# A minibinder interface on an alphaproteobacterial protein-tyrosine-phosphatase

The target was a protein-tyrosine-phosphatase from Alphaproteobacteria. Every structure and binding effect described here was computed rather than measured.

Starting design: GLSPSARAILAKEEKVQEALNSLDDEDAAAILTVVNVMARGGDPYTDEELEEIVRDLAAGVQEGLDIPRVLAKKKQELREERERNQ

Target: MSIGVLFVSTGGICRAPMAAGVFRTFATRARIEDRFDIAAVGTFDGHAGEPPSLLAFEVAQRRGYDVPVAPVRPLRPEDLSRYDHLIAMDRSTLAALRWMAPSGRTDLPQLLMRHVPQAAAIDIVDPYGGTAEDYERALDLIEKGCAGLMMTIVSNGNPSLQGKIHEDLP

Modelled complex:
């Protein structure tokens, strides 16, 4: 049975795809990728049908992360019931997800950076329209967040996975 | 914050903008996110229904109410109204 992980950002072409790529790569290195159903969506539909940002793809690939090239899609209300983990890149998206969540799931959405102990930043700034350096800064945070998220999921539901993941994460 | 394209789309709705003007940027962005998502799905809300949702959410935020409950109540009201109109 798969563990559903949905990464949510505004446009869906920068932060969420990078997070999905990083998380999937960590799962592959730990040989548990088949345990996850990983997706990325945007809250606005202005980029629906577009591939992820070229800079997001290039920056992530230089670090060995394989950003999915599939066209991005907008978040649908049904998604809020379908995933085990709803992961927001910033606080405004988190608030919206919690407001829309079905009864009994209002605490399920979480910020990615909540999974990083003593994180200096709680929002991951949208790099869209910026430089490669802006994407690098976002990816630095995304790496830490995805590592923390993986540890949270393993600790809460799959004790047998802890040893493998701990050794393979950055 | 909202993407530039999201702000441009929603700036044309005077009633939506008036409801949002007194809120801080983070809350306004969250309400606009809700509106964008609720406009989609298998049975999407109309523009008029979305305006009602915005006004209820904005008032709820200003009053410090439990916003998931405000939204759930509004959705139920709109569902009942649709059933009466079938």
């Amino acid at each position: 049975m798969s563990i559903g992980v949905l990464f949510v950002s505004t446009g869906g072409i920068c932060r969420a795809p990078m997070a999905a790529g990083v998380f999937r790569t960590f799962a592959t290195r730990a040989r548990i990728e088949d345990r996850f159903d990983i997706a990325a969506v945007g809250t606005f539909d202005g980029h629906a049908g577009e591939p992820p940002s070229l800079l997001a793809f290039e920056v992530a690939q230089r670090r060995g992360y394989d950003v999915p090239v599939a066209p991005v899609r907008p978040l649908r209300p049904e998604d809020l019931s379908r995933y085990d983990h709803l992961i927001a890149m910033d606080r405004s998206t988190l608030a919206a997800l919690r407001w829309m969540a079905p009864s009994g799931r209002t605490d399920l959405p979480q910020l990615l950076m909540r999974h990083v102990p003593q994180a200096a930043a709680i929002d991951i700034v949208d790099p869209y329209g910026g430089t490669a350096e802006d994407y690098e800064r976002a990816l630095d945070l995304i790496e830490k967040g995805c590592a923390g998220l993986m540890m949270t999921i393993v600790s809460n539901g799959n004790p047998s996975l802890q040893g493998k993941i701990h050794e393979d994460l950055p | 914050g909202l993407s530039p394209s999201a702000r441009a789309i929603l700036a044309k709705e005077e009633k939506v903008q008036e409801a949002l003007n007194s809120l801080d940027d983070e809350d306004a962005a969250a309400i606009l996110t809700v509106v964008n998502v609720m406009a989609r799905g298998g049975d999407p809300y109309t523009d008029e229904e979305l305006e009602e949702i915005v006004r209820d959410l904005a008032a709820g935020v200003q009053e410090g109410l439990d916003i998931p409950r405000v939204l759930a109540k509004k959705k139920q009201e709109l569902r009942e109204e649709r059933e009466r109109n079938q």

The 86-residue binder laid helix 3 across the target. Its A30, I31, V34, V37 and M38 covered a largely nonpolar patch formed by the target's L75, P77, A96, W99 and M100, joined by V61 from helix 4 and I67, P68 and L71 from helix 5. At one end of helix 3, binder E26 formed a salt bridge with target R91. Beyond the other, binder R40 reached the target's loops.

Each step was compared with the reference, the best design up to that point. Swaps always denote binder residues.

## The loop after helix 3

In step 1, R40N was predicted to be neutral. The arginine had hydrogen-bonded to the backbone of target T43 and L75 and rested on P74. The shorter asparagine instead touched target D45 and made a backbone hydrogen bond with R76, while binder L2 left target F44. The new contacts may have offset the losses.

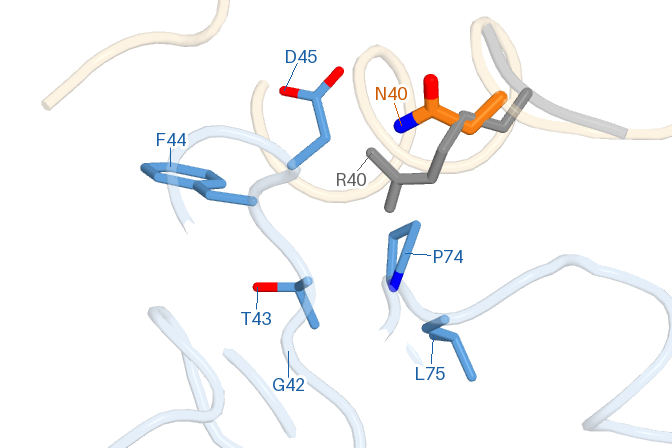
R40N near target T43, D45, P74 and L75, with the old side chain gray, the new one orange and target residues blue. In every panel, a dashed line is a polar contact in that particular model; some don't hold up in repeat predictions, and the text doesn't count them.

## The helical face opposite target S92 to M100

Step 2 introduced V37I+V61D, and the modelled interface deteriorated sharply. Binder V37 had nestled against target L75, P77 and M100, and V61 against W99, but the variant could not be placed reliably. Burying aspartate beside an indole ring was a plausible cost, although crowding by the isoleucine could not be excluded.

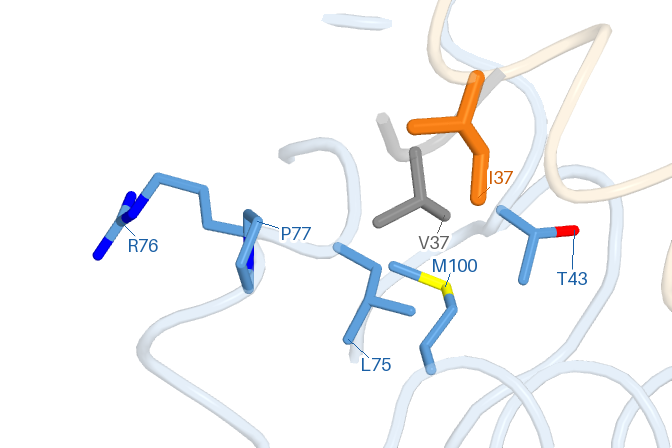
V37I among target T43, L75, R76, P77 and M100.

A29F+I31K, in step 3, came out far behind in the prediction, with no dependable binding mode. Binder A29 had only grazed target S92, whereas I31 had lain against W99. Lysine may have put a charge into that nonpolar contact, but its effect was not separated from that of the phenylalanine.

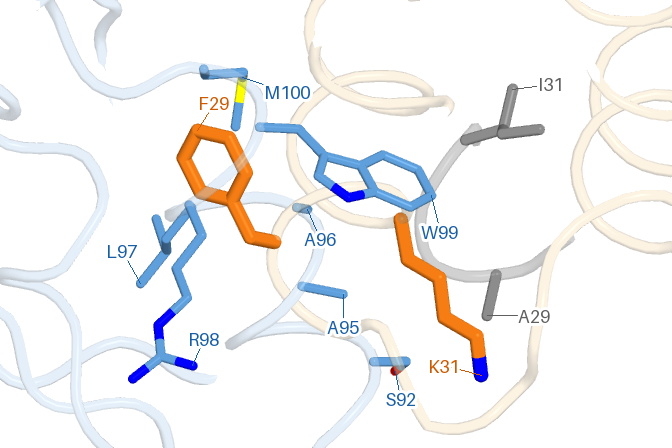
I31K+A29F, laid onto the earlier design's pose, near target S92, A96, W99 and M100.

In step 4, E26Y+A29V was predicted to be deleterious. Tyrosine still leaned on target R91 but could not keep the salt bridge, and valine scarcely reached S92. The binder shifted: its A30 moved from target A96 and W99 to S92, and its I31 lost W99, while its V34 and M38 picked up A95 and W99, respectively. The ion pair may have helped hold helix 3 in register.

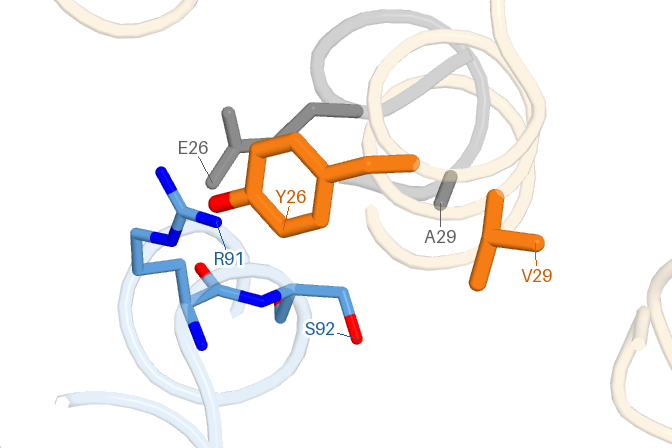
E26Y+A29V beside target R91 and S92.

With V34D in step 5, the modelled interface deteriorated severely and the binder's position became uncertain. The valine had sat among target A96, W99 and M100. Aspartate there would have to shed water without gaining a compensating charge, so this lone swap suggested a need for nonpolar packing.

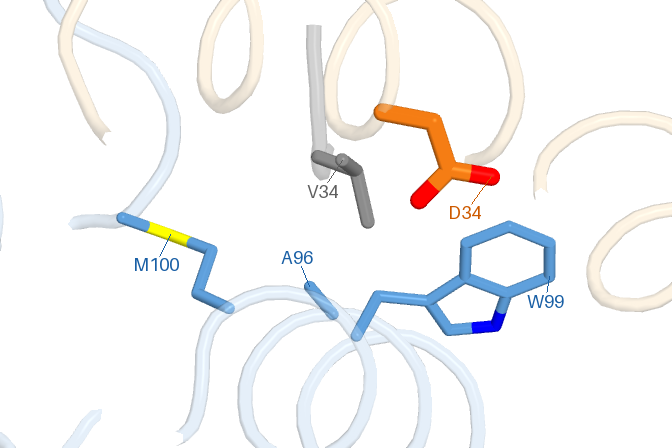
V34D facing target A96, W99 and M100.

Step 6, I31A+V34F, also fell far behind in the prediction and gave no trustworthy placement. Alanine shortened a side chain that had supported target W99, while phenylalanine added a ring where valine already met A96, W99 and M100. A cavity, a clash or both could have been responsible.

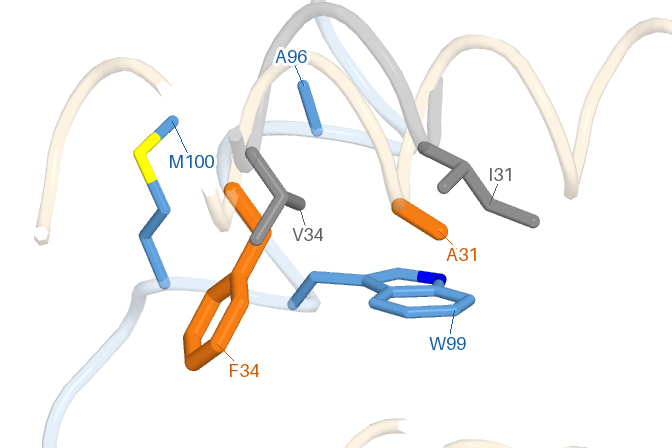
V34F+I31A against target A96, W99 and M100.

For step 7, L32I+L71E was predicted to be strongly deleterious, leaving the arrangement unresolved. Binder L32 had made no persistent target contact, but L71 had covered target M100. A carboxylate beside that methionine seemed the likelier problem, though the β-branched isoleucine could also have strained helix 3.

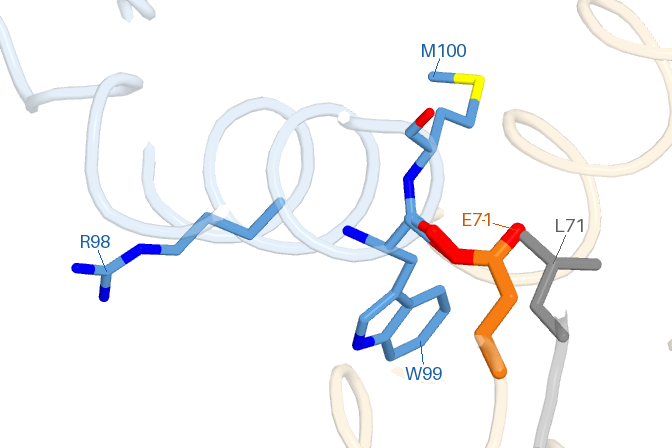
L71E near target R98, W99 and M100.

A30L+M38F followed in step 8 and finished far behind in the prediction, without a well-defined complex. Binder A30 had fitted against target A96 and W99, and M38 against M100. Both swaps preserved hydrophobicity but added bulk, pointing to limited room at one or both sites.

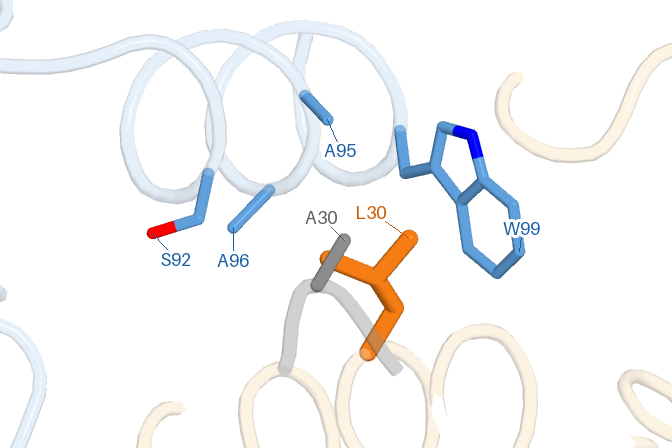
A30L beside target S92, A95, A96 and W99.

In step 9, M38L+V61I improved the modelled interface and became the reference. Leucine kept the contact with target M100, and isoleucine that with W99. Binder A30 additionally reached target S92, and binder L71 reached W99. These modest changes of shape may have tightened the packing, though neither swap was tested alone.

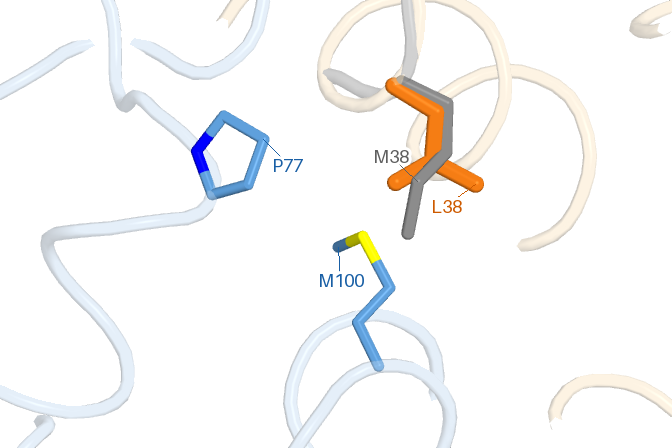
M38L next to target P77 and M100.

## The binder's loops and the edges of the site

G42E, in step 10, came out ahead in the prediction and was carried forward. Like the glycine, the glutamate made a backbone hydrogen bond with target E78, and it now also lay against that residue. This brought two negative charges close together. The added packing may have outweighed the repulsion, but the contacts did not fully explain the gain.

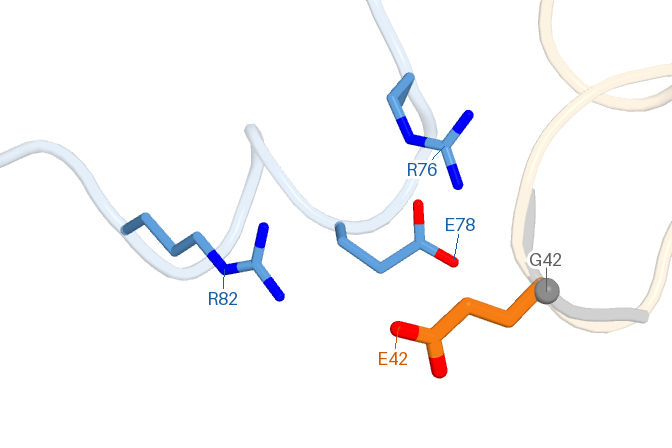
Binder G42E near target R76, E78 and R82.

Step 11 combined G41L+P68V, and the modelled interface deteriorated drastically, with no credible placement remaining. Binder G41 had skimmed target R76, P77 and E78, while P68 had rested on W99. Glycine permits unusual turns and proline can stabilize the start of a helix, so either swap may have disturbed the backbone as well as the fit.

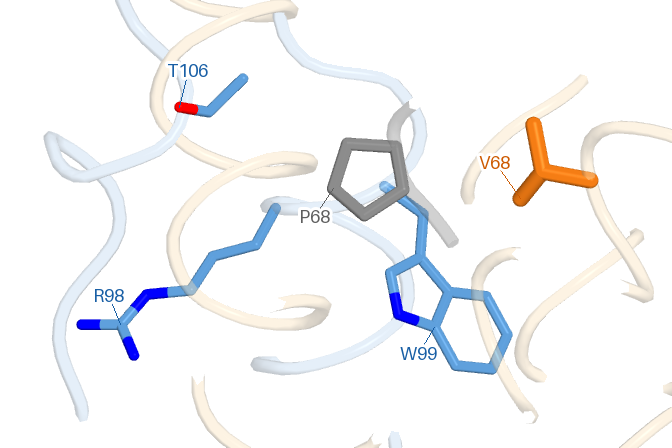
P68V, laid onto the earlier design's pose, near target R98, W99 and T106.

In step 12, I9T+R40N was predicted to be neutral. Binder position 9, in helix 1, had no lasting target contact before or after. By now, binder R40 also formed a salt bridge with target D45. Asparagine gave up this bridge and the backbone hydrogen bonds but touched target D45 and P74. Binder V37 gained target T43, while binder N36, L38 and E42 lost their contact with F44, contact with M100 and hydrogen bond to E78, respectively. Why these losses cost so little was unclear.

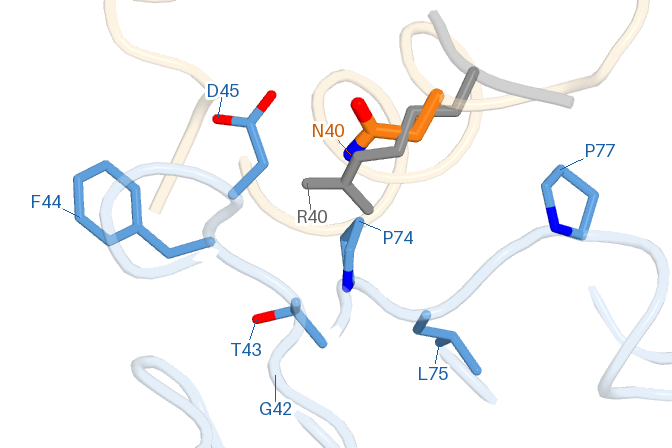
R40N near target T43, F44, D45, P74 and L75.

Step 13 applied R40N alone to the same reference, and it came out behind in the prediction. Of the arginine's partners, only target P74 remained. Binder V37 again gained target T43, and binder L38 lost M100. The missing polar bonds may have contributed, but they were also absent in step 12, so they could not be the whole explanation.

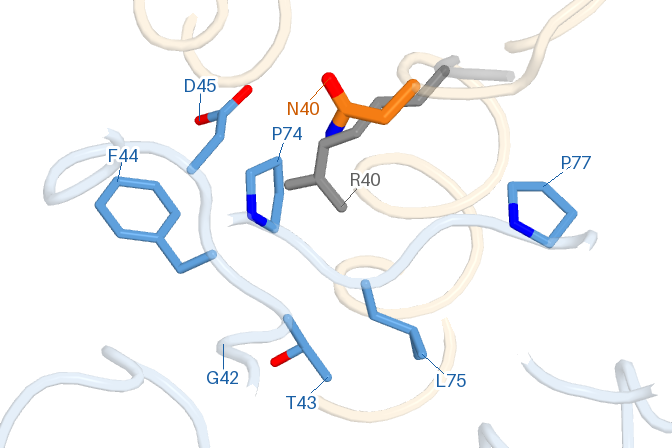
R40N alongside target T43, D45, P74, L75 and P77.

With R40Q+E42D in step 14, the modelled interface was essentially unchanged in quality. Glutamine kept the hydrogen bond to the backbone of target T43 and touched D45, while the shorter aspartate had no stable target contact. Binder V37 and P68 gained target T43 and T106, perhaps compensating as binder N36 and L38 left F44 and M100.

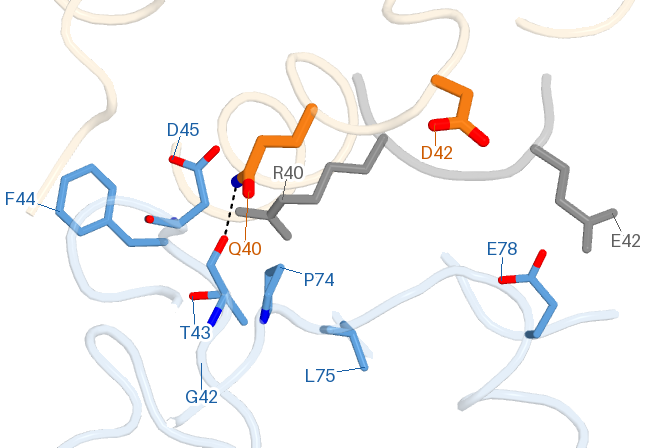
R40Q+E42D near target T43, D45, L75 and E78.

R40I+I67A, in step 15, drew level in the prediction. Isoleucine lay against target D45 and P74 without side-chain hydrogen bonds, and alanine still reached W99. Binder N36 and L38 again lost their contacts, while binder E26 gained target S92 and moved away from the like-charged D123, and binder V37 gained T43. Neither arginine nor a large residue at binder position 67 appeared indispensable.

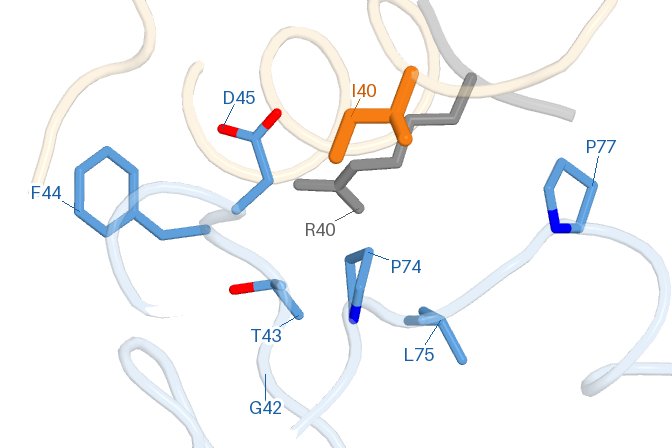
R40I near target T43, D45, P74 and L75.

## Helix 1 and the rim at target S92

In step 16, I9T+A29R was predicted to be beneficial and became the reference. Binder T9 made no consistent target contact, and R29, like the alanine, only brushed target S92. The contacts did not account for the gain, and neither swap was isolated.

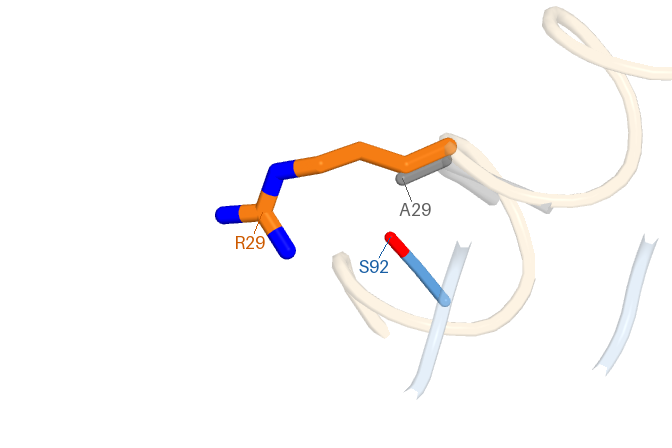
A29R beside target S92.

## The interface as a whole

The best design carried I9T+A29R+M38L+G42E+V61I. It came out far ahead of the starting design in the prediction, with a confidently modelled interface.

Final design: GLSPSARATLAKEEKVQEALNSLDDEDARAILTVVNVLARGEDPYTDEELEEIVRDLAAGIQEGLDIPRVLAKKKQELREERERNQ

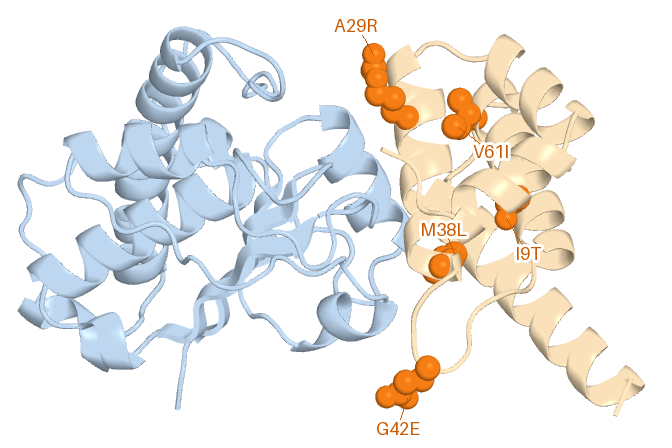
The final complex, with the target pale blue, the binder pale orange and side chains that differ from the start as orange spheres.

The predictions favored a closely fitted nonpolar face over target A96, W99 and M100, extending to L75 and P77. On the binder, this meant a small A30, compact V34 and V37, aliphatic I31, L38, I61 and L71, and P68 against the tryptophan. Position 67 tolerated alanine in one pairing.

At the edges, they favored keeping binder E26 opposite target R91 and E42 against target E78. Binder R40 suited the target's backbone and D45: replacements were often tolerated, but none came out ahead. Binder T9 and R29 were favored as a pair, for reasons unknown.

Above all, the predictions argued against charge in the nonpolar face, most directly at binder position 34. Paired swaps also cautioned against much greater bulk at binder positions 30, 34 and 38, and against replacing G41 and P68 together.